A tryptophan set among leucine, phenylalanine and methionine side chains marked this site on the target, an antitoxin Xre-like helix-turn-helix domain-containing protein. The binder was a helical minibinder of 69 residues. Nothing was measured at the bench: all structures and effects on binding were a model's predictions.

Target sequence: MAASTTTPLATDSLTARPPQTFASEDDRKRLTPTALEAVRNLAKSWDVTGDEMAALLGVSSSTWDRIRSASWRQSLSQDQLTRASAMIGVFKGLHLLFADGMADRWIKLRNSGPLFSNRSPIETMIEGGIPAMLEVRRYVDALRGGL

Starting binder: SLEDMTAKELLEEMKKVIKENEKKGMKKLAKAAKFLYMADKVDPEKLDPEDVRKELKFVLKEKKELEEN

Here is the predicted structure of the unmutated complex.
Amino acid sequence: MAASTTTPLATDSLTARPPQTFASEDDRKRLTPTALEAVRNLAKSWDVTGDEMAALLGVSSSTWDRIRSASWRQSLSQDQLTRASAMIGVFKGLHLLFADGMADRWIKLRNSGPLFSNRSPIETMIEGGIPAMLEVRRYVDALRGGL
Amino acid sequence: SLEDMTAKELLEEMKKVIKENEKKGMKKLAKAAKFLYMADKVDPEKLDPEDVRKELKFVLKEKKELEEN
């Protein structure tokens, strides 16, 4: 552990295990810029609509428009950072499991696994909210085998 | 050849390679087994054959490296 903790990456704090609670306002202020940059990037890679991203992040579509254009100046709430952390964790885990094309496509494919019941992982996360997003994060983490 | 195969055919070839080598180096092919587990849950007609082909090429490269140790 010691060697890997001396060179922190921007998203390591957001996707740490065990998960952060984001209860501290100071932590939320500090982590929000990194979280926003990361979710903008994954929104492009997953090729999701603004309405889908708004639902995933727990914001209005107009707020997502401001986030996407970097004109939104507030800190994310505890719930919003929890959603962002789950999304970023899933994104990072998929890219460790798959080549980039499949890693970006999997989230939108209908899936017969018990967690998804023939819906896509993104539909599952949008419908189920934070509980479902954490379930998908745990599913992907388990397949990584503690990478 | 791999370039002419559908995603379904590529997945079946990957299953064969993993099965043939399960006693020789299954732990070193764990990534490929995890890919198969996740890919098997989606309709193969919805997969891009290029994505599956890249994974099979990676598996074949790792198999060759195991044989050259």

The binder's second helix lay against that tryptophan, Trp106, and against target Leu97, Phe98 and Leu143, while the following loop and third helix met target Met102 and Arg105. Below, residues numbered up to 69 are the binder's, and higher numbers are the target's. Each mutant was built on and compared with the reference, meaning the best design up to that point.

## Lys46Glu

Lys46, in the binder's loop, only grazed target Arg105 and Leu109. The predicted outcome of Lys46Glu was improved engagement of the target, and the mutant became the reference.

Glu46 lay against target Arg110, forming a salt bridge and a hydrogen bond to its backbone. Binder Asp43 also engaged Arg110, although Lys34 and Met38 lost some packing. An acid probably suited this positively charged edge better than a lysine did.

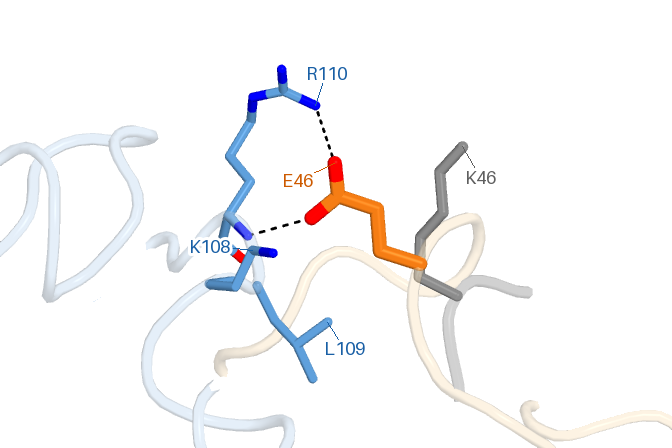
Lys46Glu, with the old side chain in gray, the new one in orange, and target Lys108, Leu109 and Arg110 in blue. Dashes in these pictures mark polar contacts in a single prediction; a bond that most other predictions lack is treated as absent in the text.

## Lys41Leu

Lys41, at the end of the second helix, hydrogen-bonded to target Ser112 through its backbone. In this binder, Lys41Leu did not appreciably alter predicted binding, and the reference stood.

Leu41 kept those bonds and added contact with target Gly113. Backbone bonds can survive a change of side chain, which likely explained the tolerance.

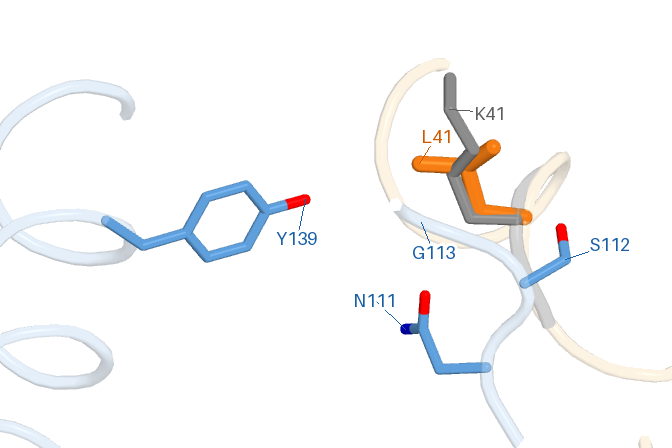
Lys41Leu beside target Asn111, Ser112, Gly113 and Tyr139.

## Asp43Leu

Loop residue Asp43 held target Arg110 through packing, a salt bridge and a backbone hydrogen bond. When Asp43Leu was introduced, the modelled complex was far weaker, and the edit was dropped.

The binder could no longer be placed reliably on the target. Losing the charge may have mattered, but aspartate also often stabilizes turns, so leucine may have disturbed the loop's shape.

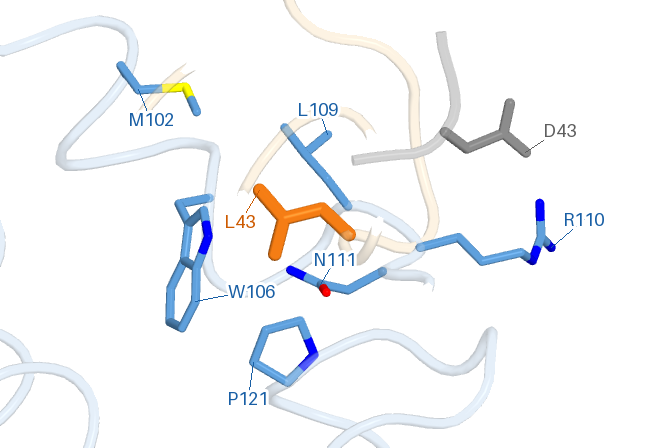
Asp43Leu laid onto the earlier design's pose, near target Trp106, Leu109, Arg110 and Asn111.

## Val42Ile

Val42, in the loop, rested on target Leu109. The Val42Ile mutant's predicted grip was tighter than before, and the edit was carried forward.

Ile42 touched the same leucine, perhaps filling the space better with its extra carbon. Asp43 lost its contacts with Arg110, suggesting that the cost of Asp43Leu had involved more than those contacts.

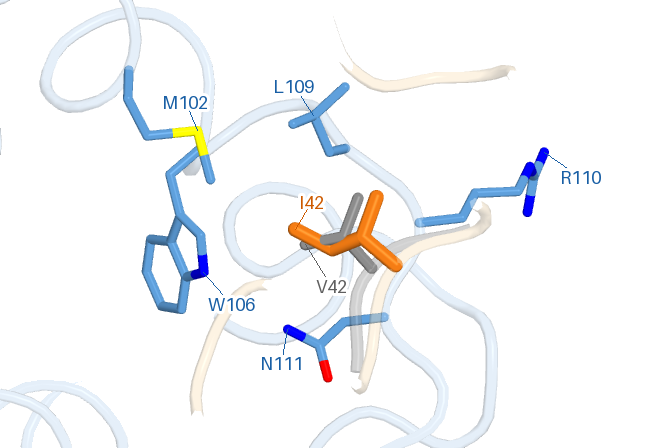
Val42Ile with target Met102, Trp106 and Leu109.

## Lys41Asn

Lys41 now touched target Gly113 as well as bonding to Ser112. With Lys41Asn in place, the binder appeared to roughly match the reference in computed binding, so lysine stayed.

Asn41 preserved these contacts and also packed against Ser112, while binder Lys34 reached Gly146. Again the backbone seemed to matter more than the side chain.

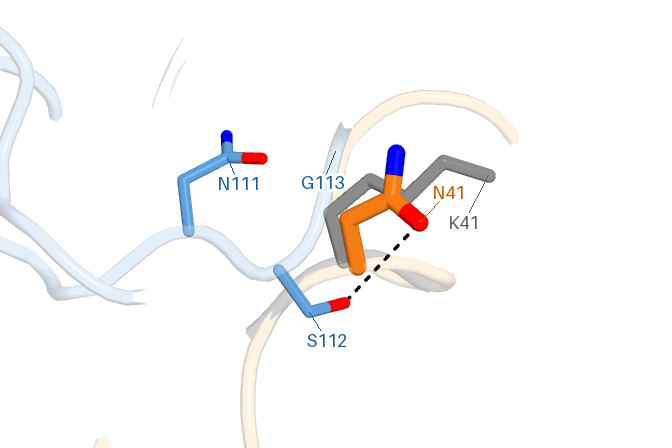
Lys41Asn beside target Asn111, Ser112 and Gly113.

## Lys28Ser + Lys34Ile

In the second helix, Lys28 had no lasting target contact, while Lys34 hydrogen-bonded to the backbone of target Leu143 and Arg144. As far as predicted binding went, Lys28Ser + Lys34Ile was beneficial, and both edits entered the reference.

Ser28 stayed off the interface. Ile34 nestled among target Leu97, Leu143, Gly146 and Leu147, and binder Lys31 also reached Leu147, though Asp48 lost its packing against Arg105. A nonpolar side chain plausibly suited this leucine-rich patch, but neither edit was tested alone.

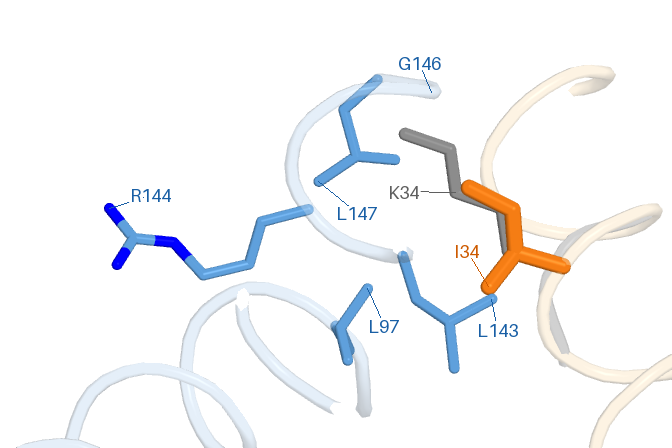
Lys34Ile among target Leu97, Leu143, Arg144, Gly146 and Leu147.

## Ile34His + Glu55Tyr

Ile34 occupied the leucine patch, and Glu55, in the third helix, touched target Ala99 and bonded to its backbone. The computed outcome of Ile34His + Glu55Tyr was a large loss of binding, and neither edit was kept.

The binder shifted. His34 retained only Leu143, and Tyr55 bonded to the backbone of Leu97. Despite new packing on target Tyr139, the salt bridge from Asp48 to Arg105 vanished, as did contacts with Phe98 and Met102. Either the polar histidine or the bulky tyrosine could have been responsible.

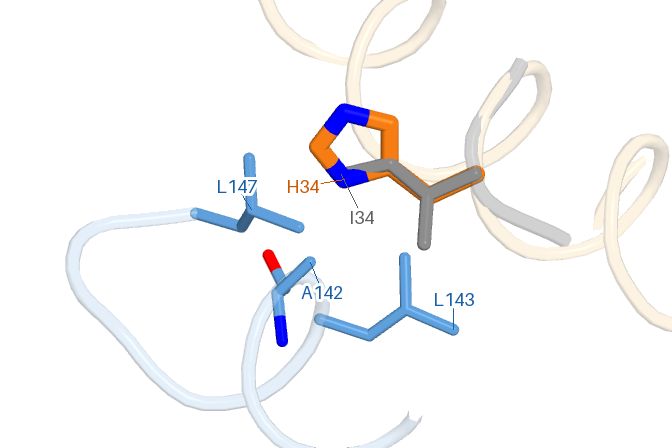
Ile34His with the old binder laid onto the new pose, near target Ala142, Leu143 and Leu147.

## Phe35Tyr

Phe35, in the second helix, lay against target Phe98 and Met102. In this binder, Phe35Tyr reduced predicted binding and was set aside.

Tyr35 kept both partners, but binder Met38 lost touch with Leu97. The added hydroxyl was probably unwelcome in such nonpolar surroundings.

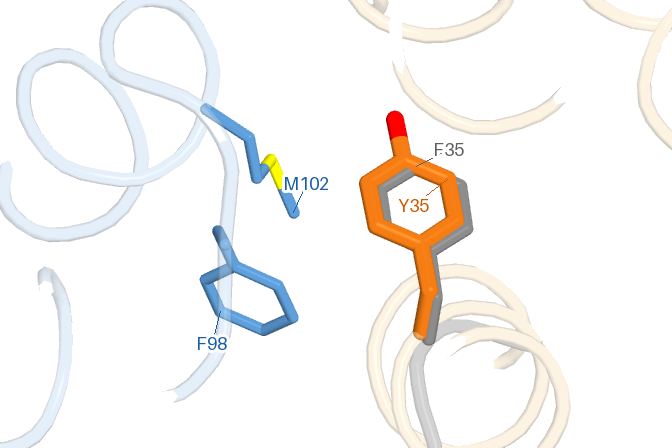
Phe35Tyr against target Phe98 and Met102.

## Ile34Phe

Ile34 contacted target Leu97, Leu143, Gly146 and Leu147. When Ile34Phe was introduced, the complex was predicted to be weaker, so isoleucine remained.

The ring reached Phe98 but left Gly146. Binder Lys31 also parted from Leu147, and Met38 from Leu97. Hydrophobicity alone seemed insufficient, since the larger ring may have crowded its neighbours.

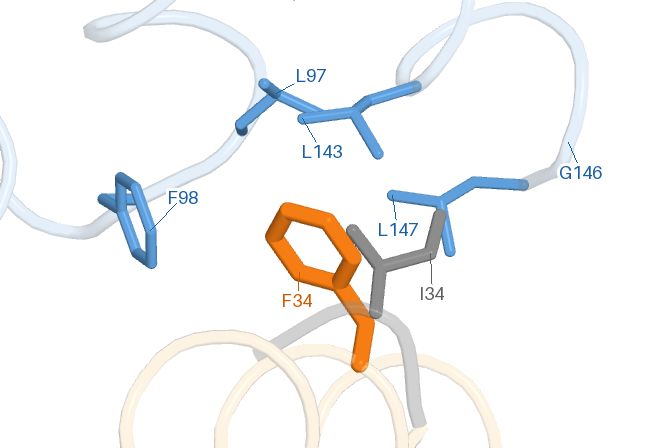
Ile34Phe among target Leu97, Phe98, Leu143, Gly146 and Leu147.

## Phe35Ile

The ring of Phe35 spanned target Phe98 and Met102. The Phe35Ile mutant's modelled grip was looser than before, and the reference was unchanged.

Ile35 reached only Phe98, and binder Leu47 also lost Met102. The shorter, branched side chain apparently could not cover the same surface.

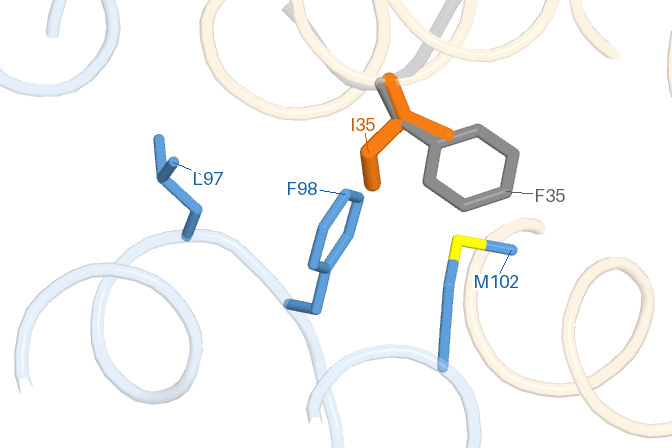
Phe35Ile near target Leu97, Phe98 and Met102.

## Asp51Gln

Asp51, in the third helix, sat against target Gly101 and Met102, bonded to the Met102 backbone and formed a salt bridge with Arg105. With Asp51Gln in place, the binder was predicted to underperform the reference, and aspartate was retained.

Gln51 kept the packing but lost the backbone bond and offered Arg105 only a hydrogen bond. Lys31, Ile34 and Phe35 each lost some packing too. Both the charge and the short reach of aspartate probably mattered.

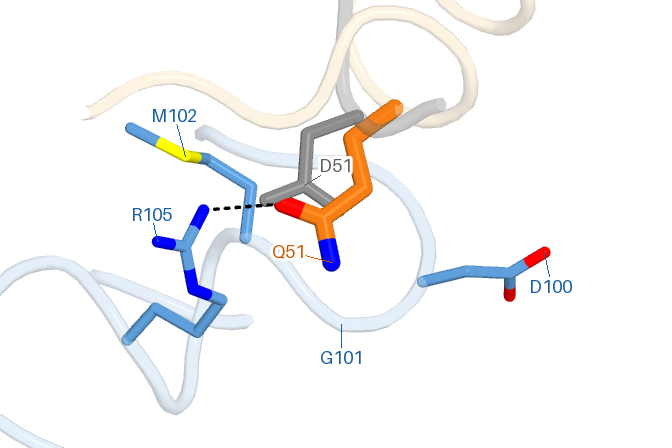
Asp51Gln with target Asp100, Gly101, Met102 and Arg105.

## Leu47Ile

Loop residue Leu47 leaned on target Met102. As far as predicted binding went, Leu47Ile was about neutral, and it was not adopted.

Ile47 only brushed Met102, suggesting that this contact contributed little.

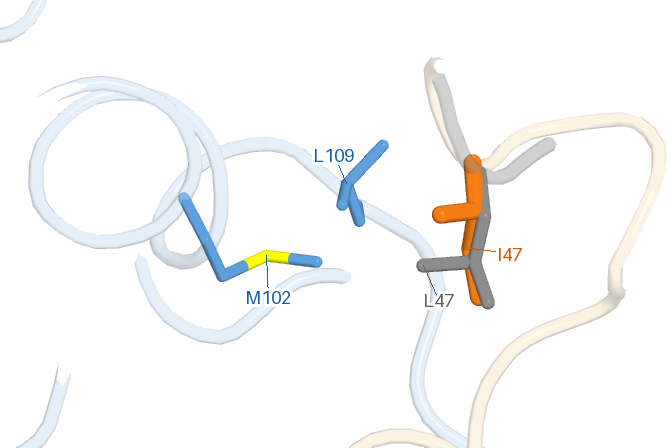
Leu47Ile near target Met102 and Leu109.

## Ile34Lys + Phe35Leu

Ile34 covered the leucine patch, and Phe35 covered target Phe98 and Met102. The predicted outcome of Ile34Lys + Phe35Leu was a large loss of engagement, and the pair was discarded.

Lys34 touched Leu97 and Leu147 and bonded to the Leu143 backbone, while Leu35 kept the old partners. Binder Lys31, Met38 and Leu47 all lost packing. The edits may have loosened the nonpolar centre together, though their shares could not be separated.

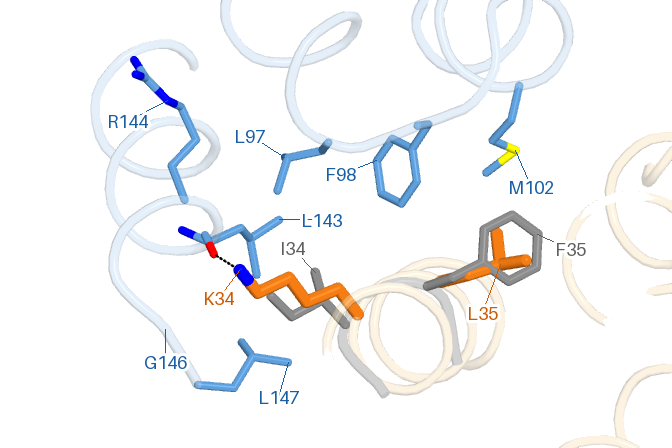
Ile34Lys + Phe35Leu facing target Leu97, Phe98, Met102, Leu143 and Leu147.

## Met38Gly + Glu55Phe

Met38 reached from the second helix to target Leu97, Phe98, Trp106 and Leu143, while Glu55 held Ala99. In this binder, Met38Gly + Glu55Phe sharply reduced predicted binding and was not kept.

No trustworthy bound arrangement emerged, so contacts could not explain the result. Glycine would be expected to empty the pocket and destabilize the helix, but Phe55 may also have contributed.

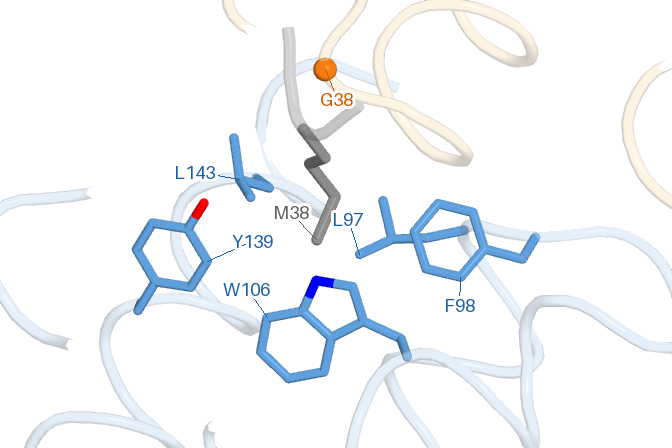
Met38Gly laid onto the earlier design's pose, with target Leu97, Phe98, Trp106, Tyr139 and Leu143.

## Met38Gln + Glu62Met

Met38 filled the pocket beside target Trp106, whereas Glu62, in the third helix, had no regular target partner. When Met38Gln + Glu62Met was introduced, the computed complex was weaker, and the reference stood.

Met62 stayed clear of the target. Gln38 hydrogen-bonded to Trp106, Asn111 and Tyr139 but no longer packed against Leu97 or Trp106. The new bonds may not have repaid the cost of burying an amide, although an effect of Glu62Met could not be excluded.

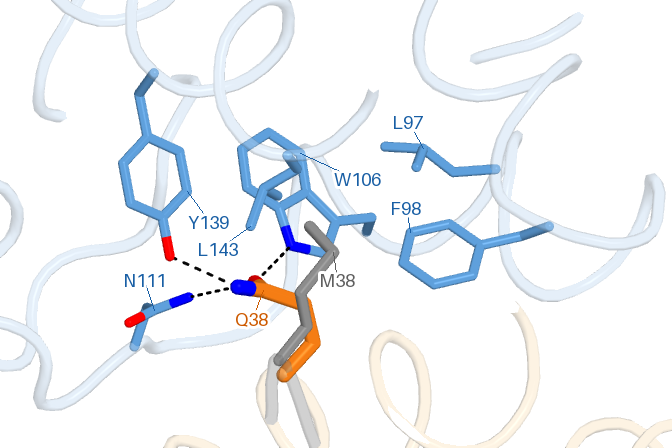
Met38Gln among target Leu97, Phe98, Trp106, Asn111, Tyr139 and Leu143.

## Asp48Glu

Loop residue Asp48 formed a salt bridge with target Arg105. The Asp48Glu mutant's predicted grip was not appreciably tighter or looser, so aspartate stayed.

Glu48 touched Arg105 without the bridge, while binder Glu46 regained its earlier bridge to Arg110. The changes may have offset each other.

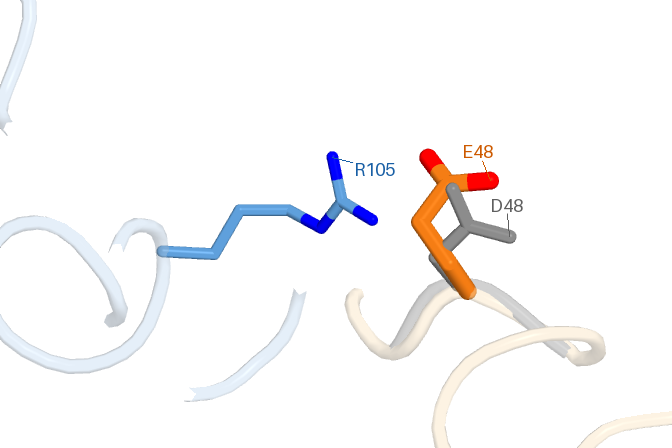
Asp48Glu beside target Arg105.

## The resulting design

The best design carried Lys28Ser + Lys34Ile + Val42Ile + Lys46Glu. It was predicted to bind far better than the start, with a confidently modelled interface.

Final binder: SLEDMTAKELLEEMKKVIKENEKKGMKSLAKAAIFLYMADKIDPEELDPEDVRKELKFVLKEKKELEEN

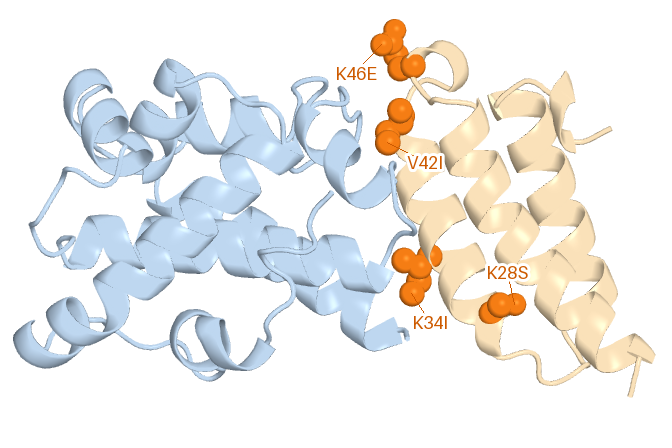
The final complex, with the target in pale blue, the binder in pale orange and the side chains that differ from the start as orange spheres.

## What the target wanted

The predictions favored a closely fitted nonpolar face on the binder's second helix: isoleucine at 34 for the leucine patch, phenylalanine at 35 across target Phe98 and Met102, and methionine at 38 beside Trp106. In the loop, isoleucine at 42 was preferred to valine against target Leu109.

Around that centre they favored acids, notably Asp51 facing target Arg105, and Glu46 near Arg110, although the latter bridge did not persist in the final model. Aspartate at 43 was also worth preserving, while positions 41, 47 and 48 tolerated the substitutions tried.

The predictions argued against phenylalanine at 34, tyrosine or isoleucine at 35, leucine at 43 and glutamine at 51. On the less direct evidence of paired edits, they also disfavored polar side chains at 34 or 38, glycine at 38, and aromatic rings in place of Glu55.